# Editing a minibinder against an Enterococcus ASCH domain protein

A tryptophan on a strand is the landmark of this site on the target, an ASCH domain protein from Enterococcus. Around it lie a glycine-containing loop, several acidic side chains and helices bearing tyrosines. The binder is a helical miniprotein of 94 residues.

Target sequence: MEVLELWEKFVTMHPEAKDSTYEVWAFGSNPSMADSLLALVLEGKKTGTCSAKKLFDYDDEPLPKEKEYSIILDGKSQPKAVIQTITVDEIAFCDVPADFAYLEGEDDRSLAQWRYAHLNYFQEVFHTYGLTFTEKEILYCETFRVCYRA

Starting binder: SQEALAAALRRKFGNPEALREFLAEVGRKESSPAIRRLFREALASPEVRDPSLTVDEEFEAVFNFIQAKLGGSKAGFRLAQRLKFEAVAAMRNL

Backbone model:
């Protein structure tokens, strides 16, 4: 199935979205993570995601917005779901609350494990950009809903 | 389309070395030192220098490498796609 085919099926079922735009992307930094994180979304365990604000500024990319639609790809770049952003909050990494860590749905869903995994992840990504990650870095903490499953 | 891009790549670049020379020049023109480094790393990586890859498969391997290094966020995914699009545009202006 192509991205446009998935979008057209979604809009047929949800005509309120007929004039909306969408972004196409995958969770995770590799195909295996894309599959595992998408599985958590489809199971209803993952309804949150985060990204570092500084990387949007560095990349000059559009910022996350409420009501934004996204088509989520699997590890083989096949479109599998439509999600819609509900909330976007700017929260320093060190201030991320336990209830948001729970919404990310990863591992044991604890704040402690979330911090461990995400500190390692952000340190690695920032290093790729020639930047240094600190616990004061601002994240975009997004919540979302699944609107359609392929 | 993906088929059209693969065909265009095979027509423009007779072998993987020609493709790598083109992408090295694309990378050198990037204003970001981090992105310039990523192109150099991708082009030197074993994933890209696999002799079993066709020209179009090697092109995809370069941008898959770059996307993996930029992380799993919307921002990183979108940047990798933009770099790929710009490389395609540069190829078509040859």
């Amino acid at each position: 199935m192509e991205v446009l085919e998935l979008w057209e099926k979604f809009v047929t079922m949800h005509p309120e979205a007929k004039d909306s735009t969408y972004e196409v992307w995958a969770f995770g930094s590799n195909p295996s993570m894309a599959d595992s994180l998408l599985a958590l979304v489809l199971e209803g365990k993952k309804t949150g995601t985060c990204s570092a604000k500084k990387l949007f500024d560095y990349d000059d990319e559009p910022l996350p917005k409420e009501k934004e639609y996204s088509i989520i790809l699997d590890g083989k770049s096949q479109p599998k779901a439509v999600i819609q952003t509900i909330t976007v909050d700017e929260i320093a990494f060190c201030d991320v609350p336990a209830d948001f860590a729970y919404l990310e749905g990863e591992d044991d869903r604890s704040l402690a494990q979330w911090r461990y995994a995400h500190l390692n992840y952000f340190q690695e990504v920032f290093h790729t950009y020639g930047l240094t990650f600190t616990e004061k870095e601002i994240l975009y903490c997004e919540t979302f809903r699944v609107c359609y499953r392929a | 389309s993906q088929e059209a891009l693969a065909a265009a790549l095979r027509r423009k670049f007779g072998n993987p070395e020609a493709l790598r020379e083109f992408l090295a020049e694309v990378g050198r023109k990037e204003s970001s030192p981090a992105i310039r480094r990523l192109f150099r790393e991708a082009l030197a990586s074993p994933e890209v220098r696999d002799p079993s890859l066709t020209v179009d498969e090697e092109f995809e391997a370069v941008f898959n490498f770059i996307q993996a290094k930029l992380g799993g966020s919307k921002a990183g995914f979108r940047l990798a796609q933009r770099l790929k699009f710009e490389a395609v545009a540069a190829m078509r202006n040859l």

All structures here, and all verdicts on whether binding rises, falls or holds, are computed rather than measured. Each mutant is made from the running best, initially the starting binder, and compared with it.

## Arg82His

What would you expect if Arg82His were applied to the binder?

Result: Expect much weaker binding. Binder Arg82, in helix 5, forms a salt bridge with target Glu61 and a hydrogen bond to the backbone of target Asp59. With histidine, no reliable complex is predicted. Shorter and mostly uncharged, it probably cannot replace those links.

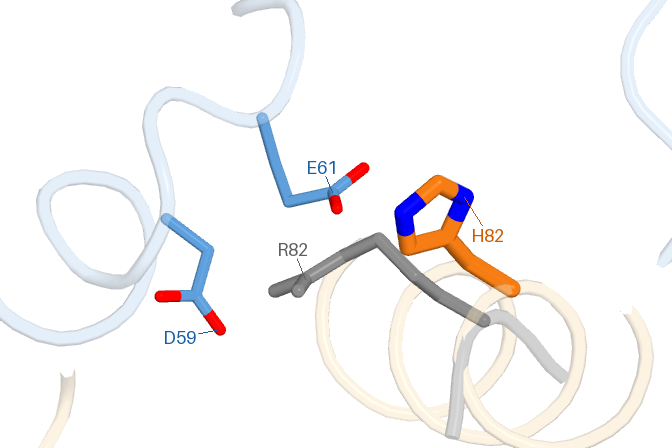
Arg82His beside target Asp59 and Glu61, with the old side chain gray, the new one orange and target residues blue. Throughout, dashed lines are the polar contacts of just the one model drawn; a bond that most other predictions lack is treated as absent in the text.

## Leu38Tyr

Which better describes the Leu38Tyr mutant: a stronger binder than the running best, or a weaker one?

Result: A far weaker one, as predicted. Binder Leu38, in helix 3, rests against target Thr128. The mutant cannot be placed with confidence, perhaps because a large ring does not fit where leucine sits.

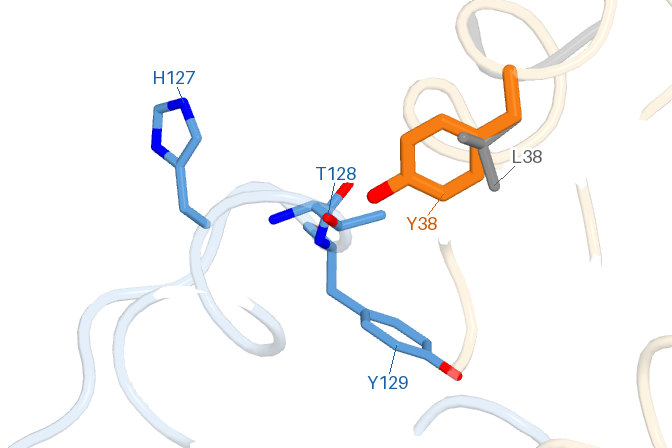
Leu38Tyr laid onto the earlier pose, near target His127, Thr128 and Tyr129.

## Ser32Met/Gly71Asn/Ser73Val

Does Ser32Met/Gly71Asn/Ser73Val enhance binding?

Result: No, it sharply reduces predicted binding. All three positions lie in binder loops. Ser32 hydrogen-bonds to target Tyr58, while Gly71 and Ser73 only graze the target around Tyr121. Losing a hydroxyl or crowding a loop could hurt, but no dependable structure emerges and the edits cannot be separated.

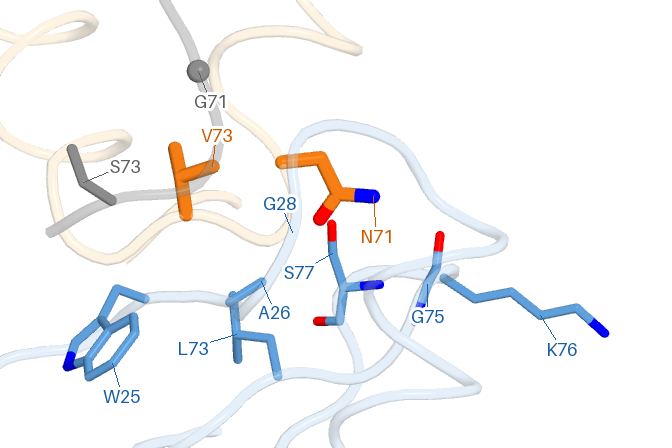
Gly71Asn and Ser73Val laid onto the earlier pose, with target Trp25, Ala26 and Gly28.

## Leu70Tyr

What would you expect from Leu70Tyr?

Result: Expect much weaker binding. Binder Leu70, in helix 4, lies against target Tyr129. Pairing two aromatic rings sounds plausible, yet the mutant has no convincing bound position. Leucine's smaller, flexible shape may suit this spot better.

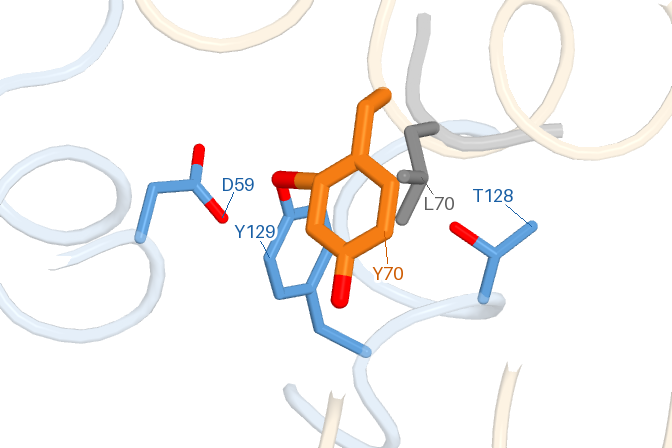
Leu70Tyr with target Asp59, Thr128 and Tyr129.

## Ser73Met

Is Ser73Met a stronger binder than the running best, or a weaker one?

Result: A far weaker one in the prediction. Binder Ser73, in the loop before helix 5, lightly brushes target Ser51 and Tyr121. Methionine leaves the binder's placement uncertain, suggesting that light contact need not mean room for a long side chain.

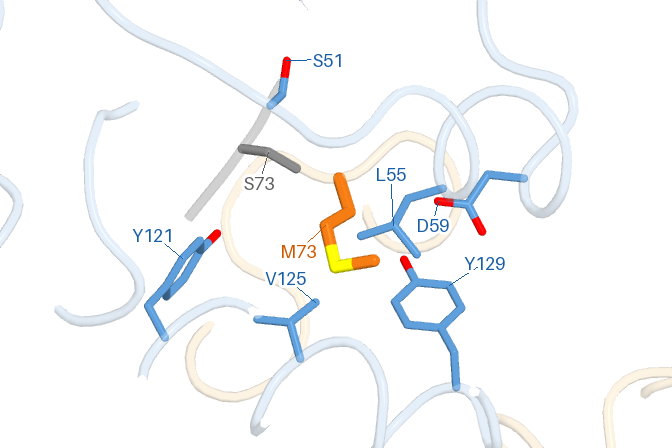
Ser73Met laid onto the earlier pose, near target Ser51, Leu55 and Tyr121.

## Gly72Pro

Does Gly72Pro enhance binding to the target?

Result: No, computed binding falls steeply. The backbone of binder Gly72, in the same loop, hydrogen-bonds with the backbone of target Gly28 and with target Tyr121. Proline lacks an amide hydrogen and restricts backbone angles, which may explain why no trustworthy complex appears.

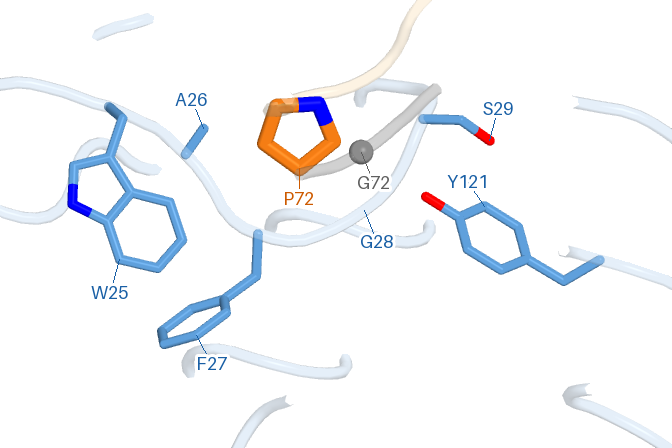
Gly72Pro laid onto the earlier pose, near target Gly28, Ser29 and Tyr121.

## Lys74Val

What would you expect if the binder carried Lys74Val?

Result: Expect a large loss of binding. Binder Lys74, in helix 5, lies against target Trp25 and forms salt bridges with target Glu68 and Glu142. Valine has neither the reach nor the charge, a likely reason the mutant finds no settled position.

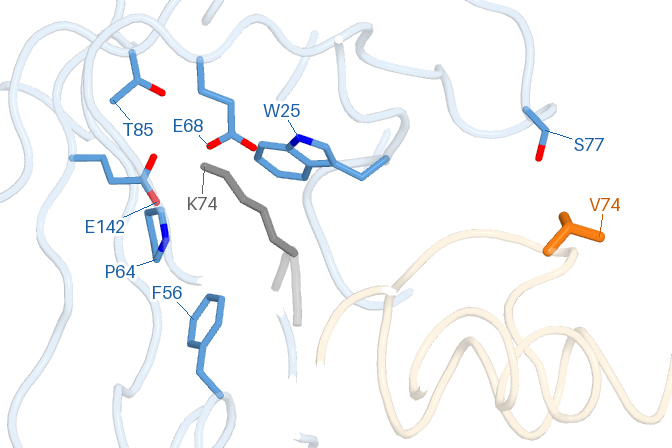
Lys74Val laid onto the earlier pose, with target Trp25, Glu68 and Glu142.

## Leu79Lys

Which better describes Leu79Lys: stronger than the running best, or weaker?

Result: Stronger, by prediction. At this helix 5 position, both leucine and lysine contact target Asp59. A positive charge plausibly suits the acidic surroundings, although no new salt bridge appears. Elsewhere, binder Ser32 loses its hydrogen bond to target Tyr58, and binder Lys74 its bridge to target Glu68. Leu79Lys is carried forward.

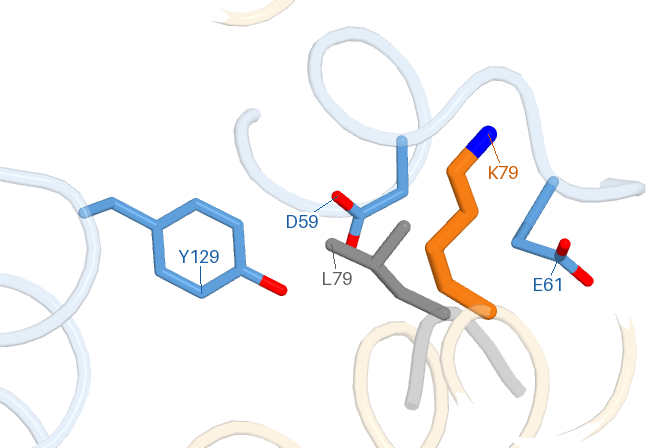
Leu79Lys with target Asp59, Glu61 and Tyr129.

## Gln67Trp

Does Gln67Trp enhance binding?

Result: Yes, it greatly enhances predicted binding. Binder Gln67, in helix 4, has no lasting target contact. Tryptophan spreads across target Ala26, Gly28, Ser29, Asn30, Pro31 and Ala34, and hydrogen-bonds to the Gly28 backbone. This stretch of small residues seems to suit a broad ring with its own hydrogen-bond donor.

Nearby, binder Ala68 gains a backbone bond with target Ser29, and the bond to target Tyr121 passes from binder Gly72 to Gly71. Gln67Trp joins the running best.

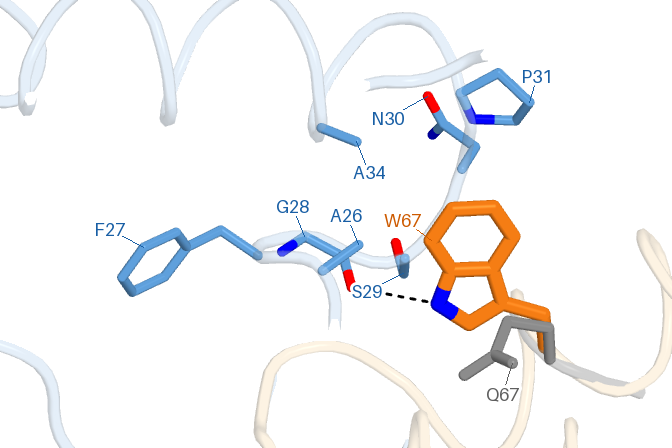
Gln67Trp with the old binder laid onto the new pose, beside target Ala26 through Pro31 and Ala34.

## Ile35Val/Phe77Tyr/Phe85Asp

What would you expect from Ile35Val/Phe77Tyr/Phe85Asp?

Result: Expect stronger binding, probably. In binder helix 5, Tyr77 keeps phenylalanine's contacts with target Trp25 and Ala26 but loses target Leu73. Binder positions 35 (helix 3) and 85 (helix 5) make no persistent target contact before or after. The contacts do not explain the gain, and no single edit can claim it. All three are carried forward.

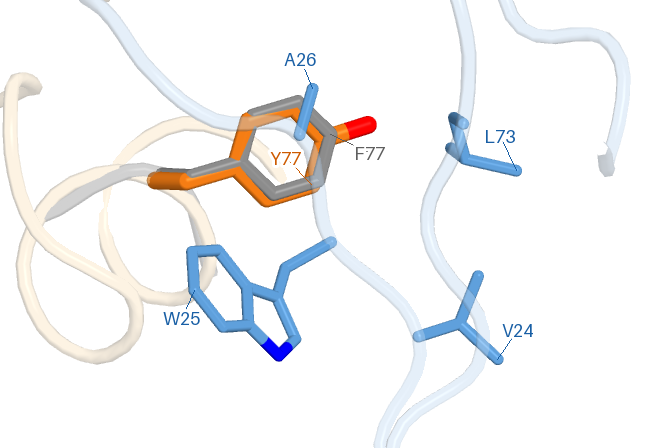
Phe77Tyr with target Val24, Trp25, Ala26 and Leu73.

## Lys69Leu

Is Lys69Leu stronger or weaker than the running best?

Result: Much weaker, as modelled. In the running best, Lys69 of helix 4 only skims target Val125 and Thr128. Leucine settles against Thr128 and bonds to it through its backbone. However, binder Gly72 loses its bond with target Gly28, and binder Ala34 leaves target Tyr129. The local gain may cost a better fit elsewhere.

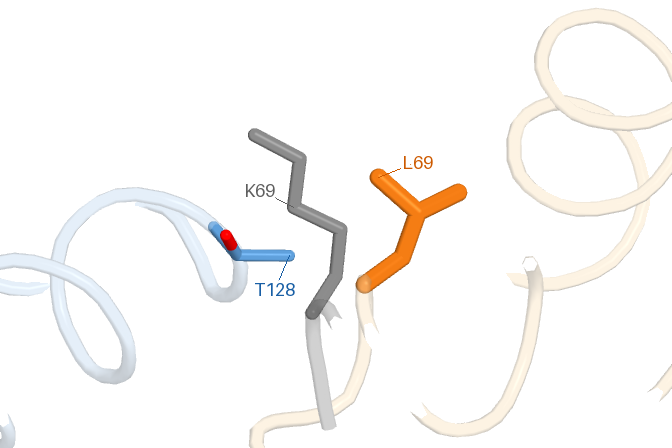
Lys69Leu beside target Thr128.

## Gly72Glu/Arg78Ala/Arg82Asn

Does Gly72Glu/Arg78Ala/Arg82Asn enhance binding?

Result: No, predicted binding drops sharply. Binder Glu72 touches target Gly28 and Tyr121, but loses the backbone bond with Gly28 and brings its negative charge near target Glu106. In helix 5, Arg78's salt bridges to target Glu23 and Glu61 vanish, as does Arg82's to Glu61. Each edit makes the binder more negative against an acidic surface, so all may contribute.

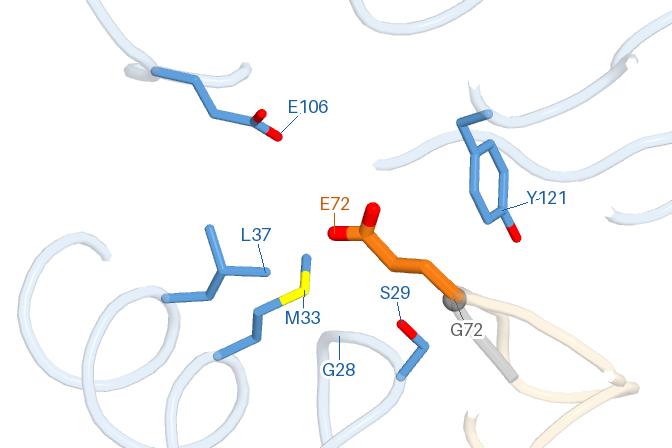
Gly72Glu with target Gly28, Glu106 and Tyr121.

## Gly72Tyr/Ala75Tyr/Arg82Asn

What would you expect if Gly72Tyr/Ala75Tyr/Arg82Asn were applied?

Result: Expect much weaker binding. Binder Tyr72 keeps the backbone bond with target Gly28 and adds contacts with target Met33 and Tyr121. In helix 5, Tyr75 retains alanine's contacts with target Phe56 and Glu61 but loses Asp59, while Asn82 lets go of the target. The added rings apparently cannot offset the losses, and may add to them.

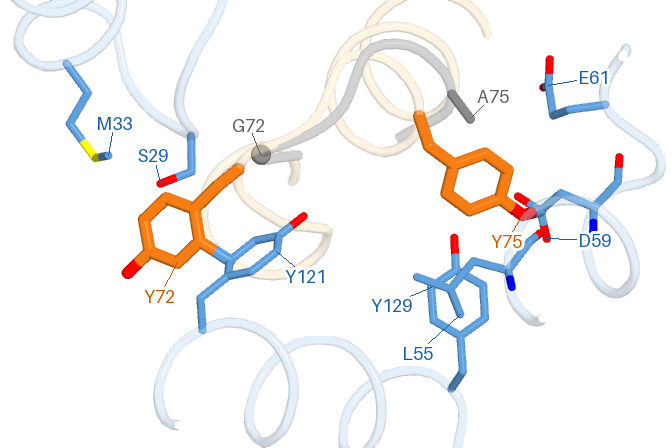
Gly72Tyr and Ala75Tyr with target Met33, Asp59, Glu61 and Tyr121.

## Trp67Gln

Which better describes Trp67Gln: a stronger binder, or a weaker one?

Result: A far weaker one, by computation. Binder Gln67 merely brushes target Gly28 and Ser29, where the ring covered the loop. The backbone bonds from binder Ala68 to target Ser29 and from binder Gly71 to target Tyr121 also disappear. This lone reversal suggests that tryptophan steadies its neighbours too.

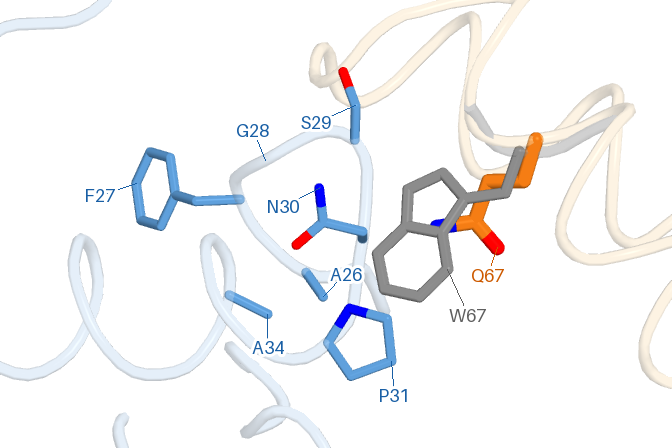
Trp67Gln beside target Ala26 through Pro31 and Ala34.

## Trp67Thr/Gly72Leu/Lys74Val

Does Trp67Thr/Gly72Leu/Lys74Val enhance binding?

Result: No, it greatly reduces predicted binding. The binder gives up its ring on the target loop, the glycine bonded to target Gly28 and the lysine that meets target Glu23, Trp25 and Glu68. No credible complex remains. Lys74Val was already harmful alone in the starting binder, but its share here is unknown.

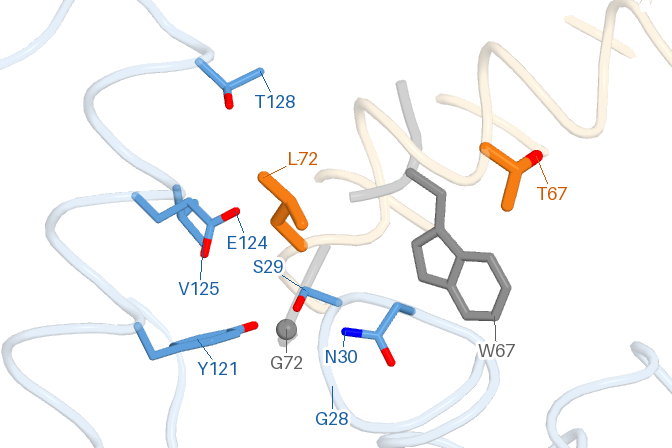
Trp67Thr and Gly72Leu with target Gly28, Ser29, Asn30 and Tyr121.

## Leu70Tyr/Tyr77Phe/Lys79Tyr

What would you expect from Leu70Tyr/Tyr77Phe/Lys79Tyr?

Result: Expect far weaker binding. Binder Tyr70 still meets target Tyr129, and binder Phe77 adds target Val24 and Leu73 to its contacts, but binder Tyr79 loses target Asp59. The earlier single edits make Leu70Tyr and the removal of Lys79 plausible causes, though neither is isolated here.

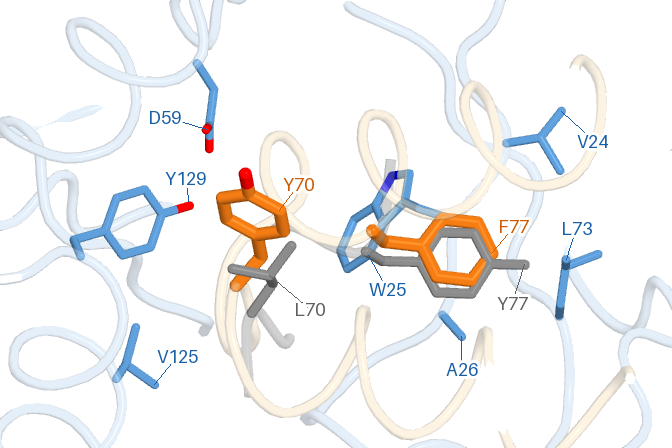
Tyr77Phe and Leu70Tyr with target Val24, Trp25, Leu73 and Tyr129.

## Trp67Thr/Ala75Val/Arg78Tyr

Is Trp67Thr/Ala75Val/Arg78Tyr stronger or weaker than the running best?

Result: Much weaker, as predicted. The binder shifts on the target, and its Thr67 keeps none of tryptophan's loop contacts. Binder Val75 meets target Leu55 and Phe56 but leaves Asp59 and Glu61. Binder Tyr78 still touches target Glu23 and Glu61, without arginine's salt bridges. Losing both the large ring and the charge probably matters.

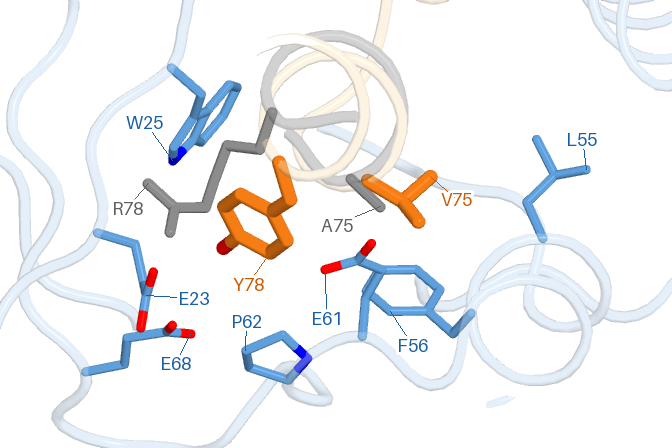
Arg78Tyr and Ala75Val with target Glu23, Leu55, Phe56 and Glu61.

## Ser73Thr/Ala75Val/Arg82Leu

Does Ser73Thr/Ala75Val/Arg82Leu enhance binding?

Result: No, modelled binding is much reduced. Binder Thr73 gains contact with target Trp25 and hydrogen bonds to target Cys50 and Tyr121, while binder Val75 adds target Leu55. Binder Leu82, however, loses arginine's links to target Asp59 and Glu61. That loss may outweigh the gains, consistent with Arg82His, though the other edits could also hurt.

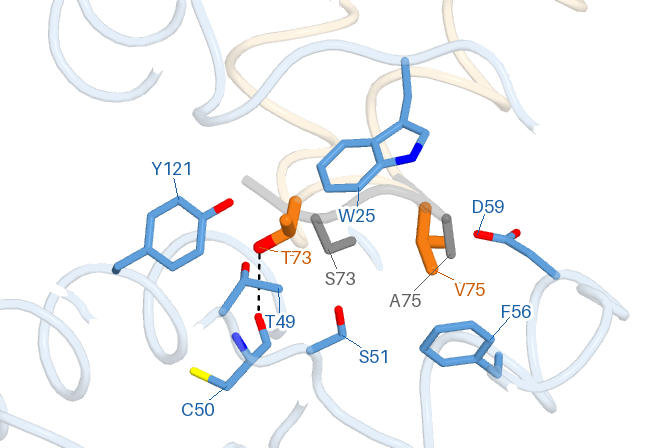
Ser73Thr and Ala75Val with target Trp25, Cys50, Phe56 and Tyr121.

## The overall best design

The best design carries Ile35Val/Gln67Trp/Phe77Tyr/Leu79Lys/Phe85Asp. It is predicted to bind far better than the starting binder, with a confidently modelled interface.

Final binder: SQEALAAALRRKFGNPEALREFLAEVGRKESSPAVRRLFREALASPEVRDPSLTVDEEFEAVFNFIWAKLGGSKAGYRKAQRLKDEAVAAMRNL

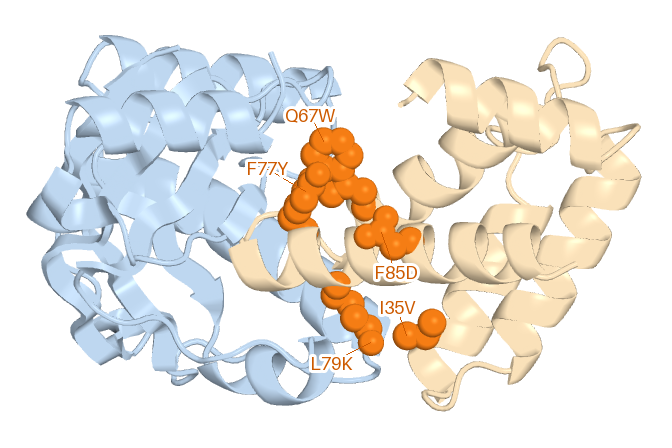
The whole final complex, with the target pale blue, the binder pale orange and side chains that differ from the start as orange spheres.

## What this target wants from a binder

The predictions favor tryptophan at binder position 67, covering the target loop around Gly28. It has the clearest support, since adding it helps greatly and removing it hurts greatly.

They also favor long, positive side chains along binder helix 5: Lys74 at target Trp25 and Glu68, Arg78 at target Glu23 and Glu61, Lys79 at target Asp59, and Arg82 at target Asp59 and Glu61. The case for Arg78 rests on its contacts and on combined edits. The same holds for a small alanine at binder position 75, against target Phe56. At binder position 77, either phenylalanine or tyrosine lays a ring on target Trp25.

The favored binder keeps leucines at 38 and 70, against target Thr128 and Tyr129, along with its Lys69 and a compact Gly71, Gly72, Ser73 loop that bonds through its backbone.

The predictions argue against proline or bulk in that loop, tyrosine in place of either leucine, and stripping positive charge from the face that meets the target's acidic residues, even in a mutant that gains contacts elsewhere.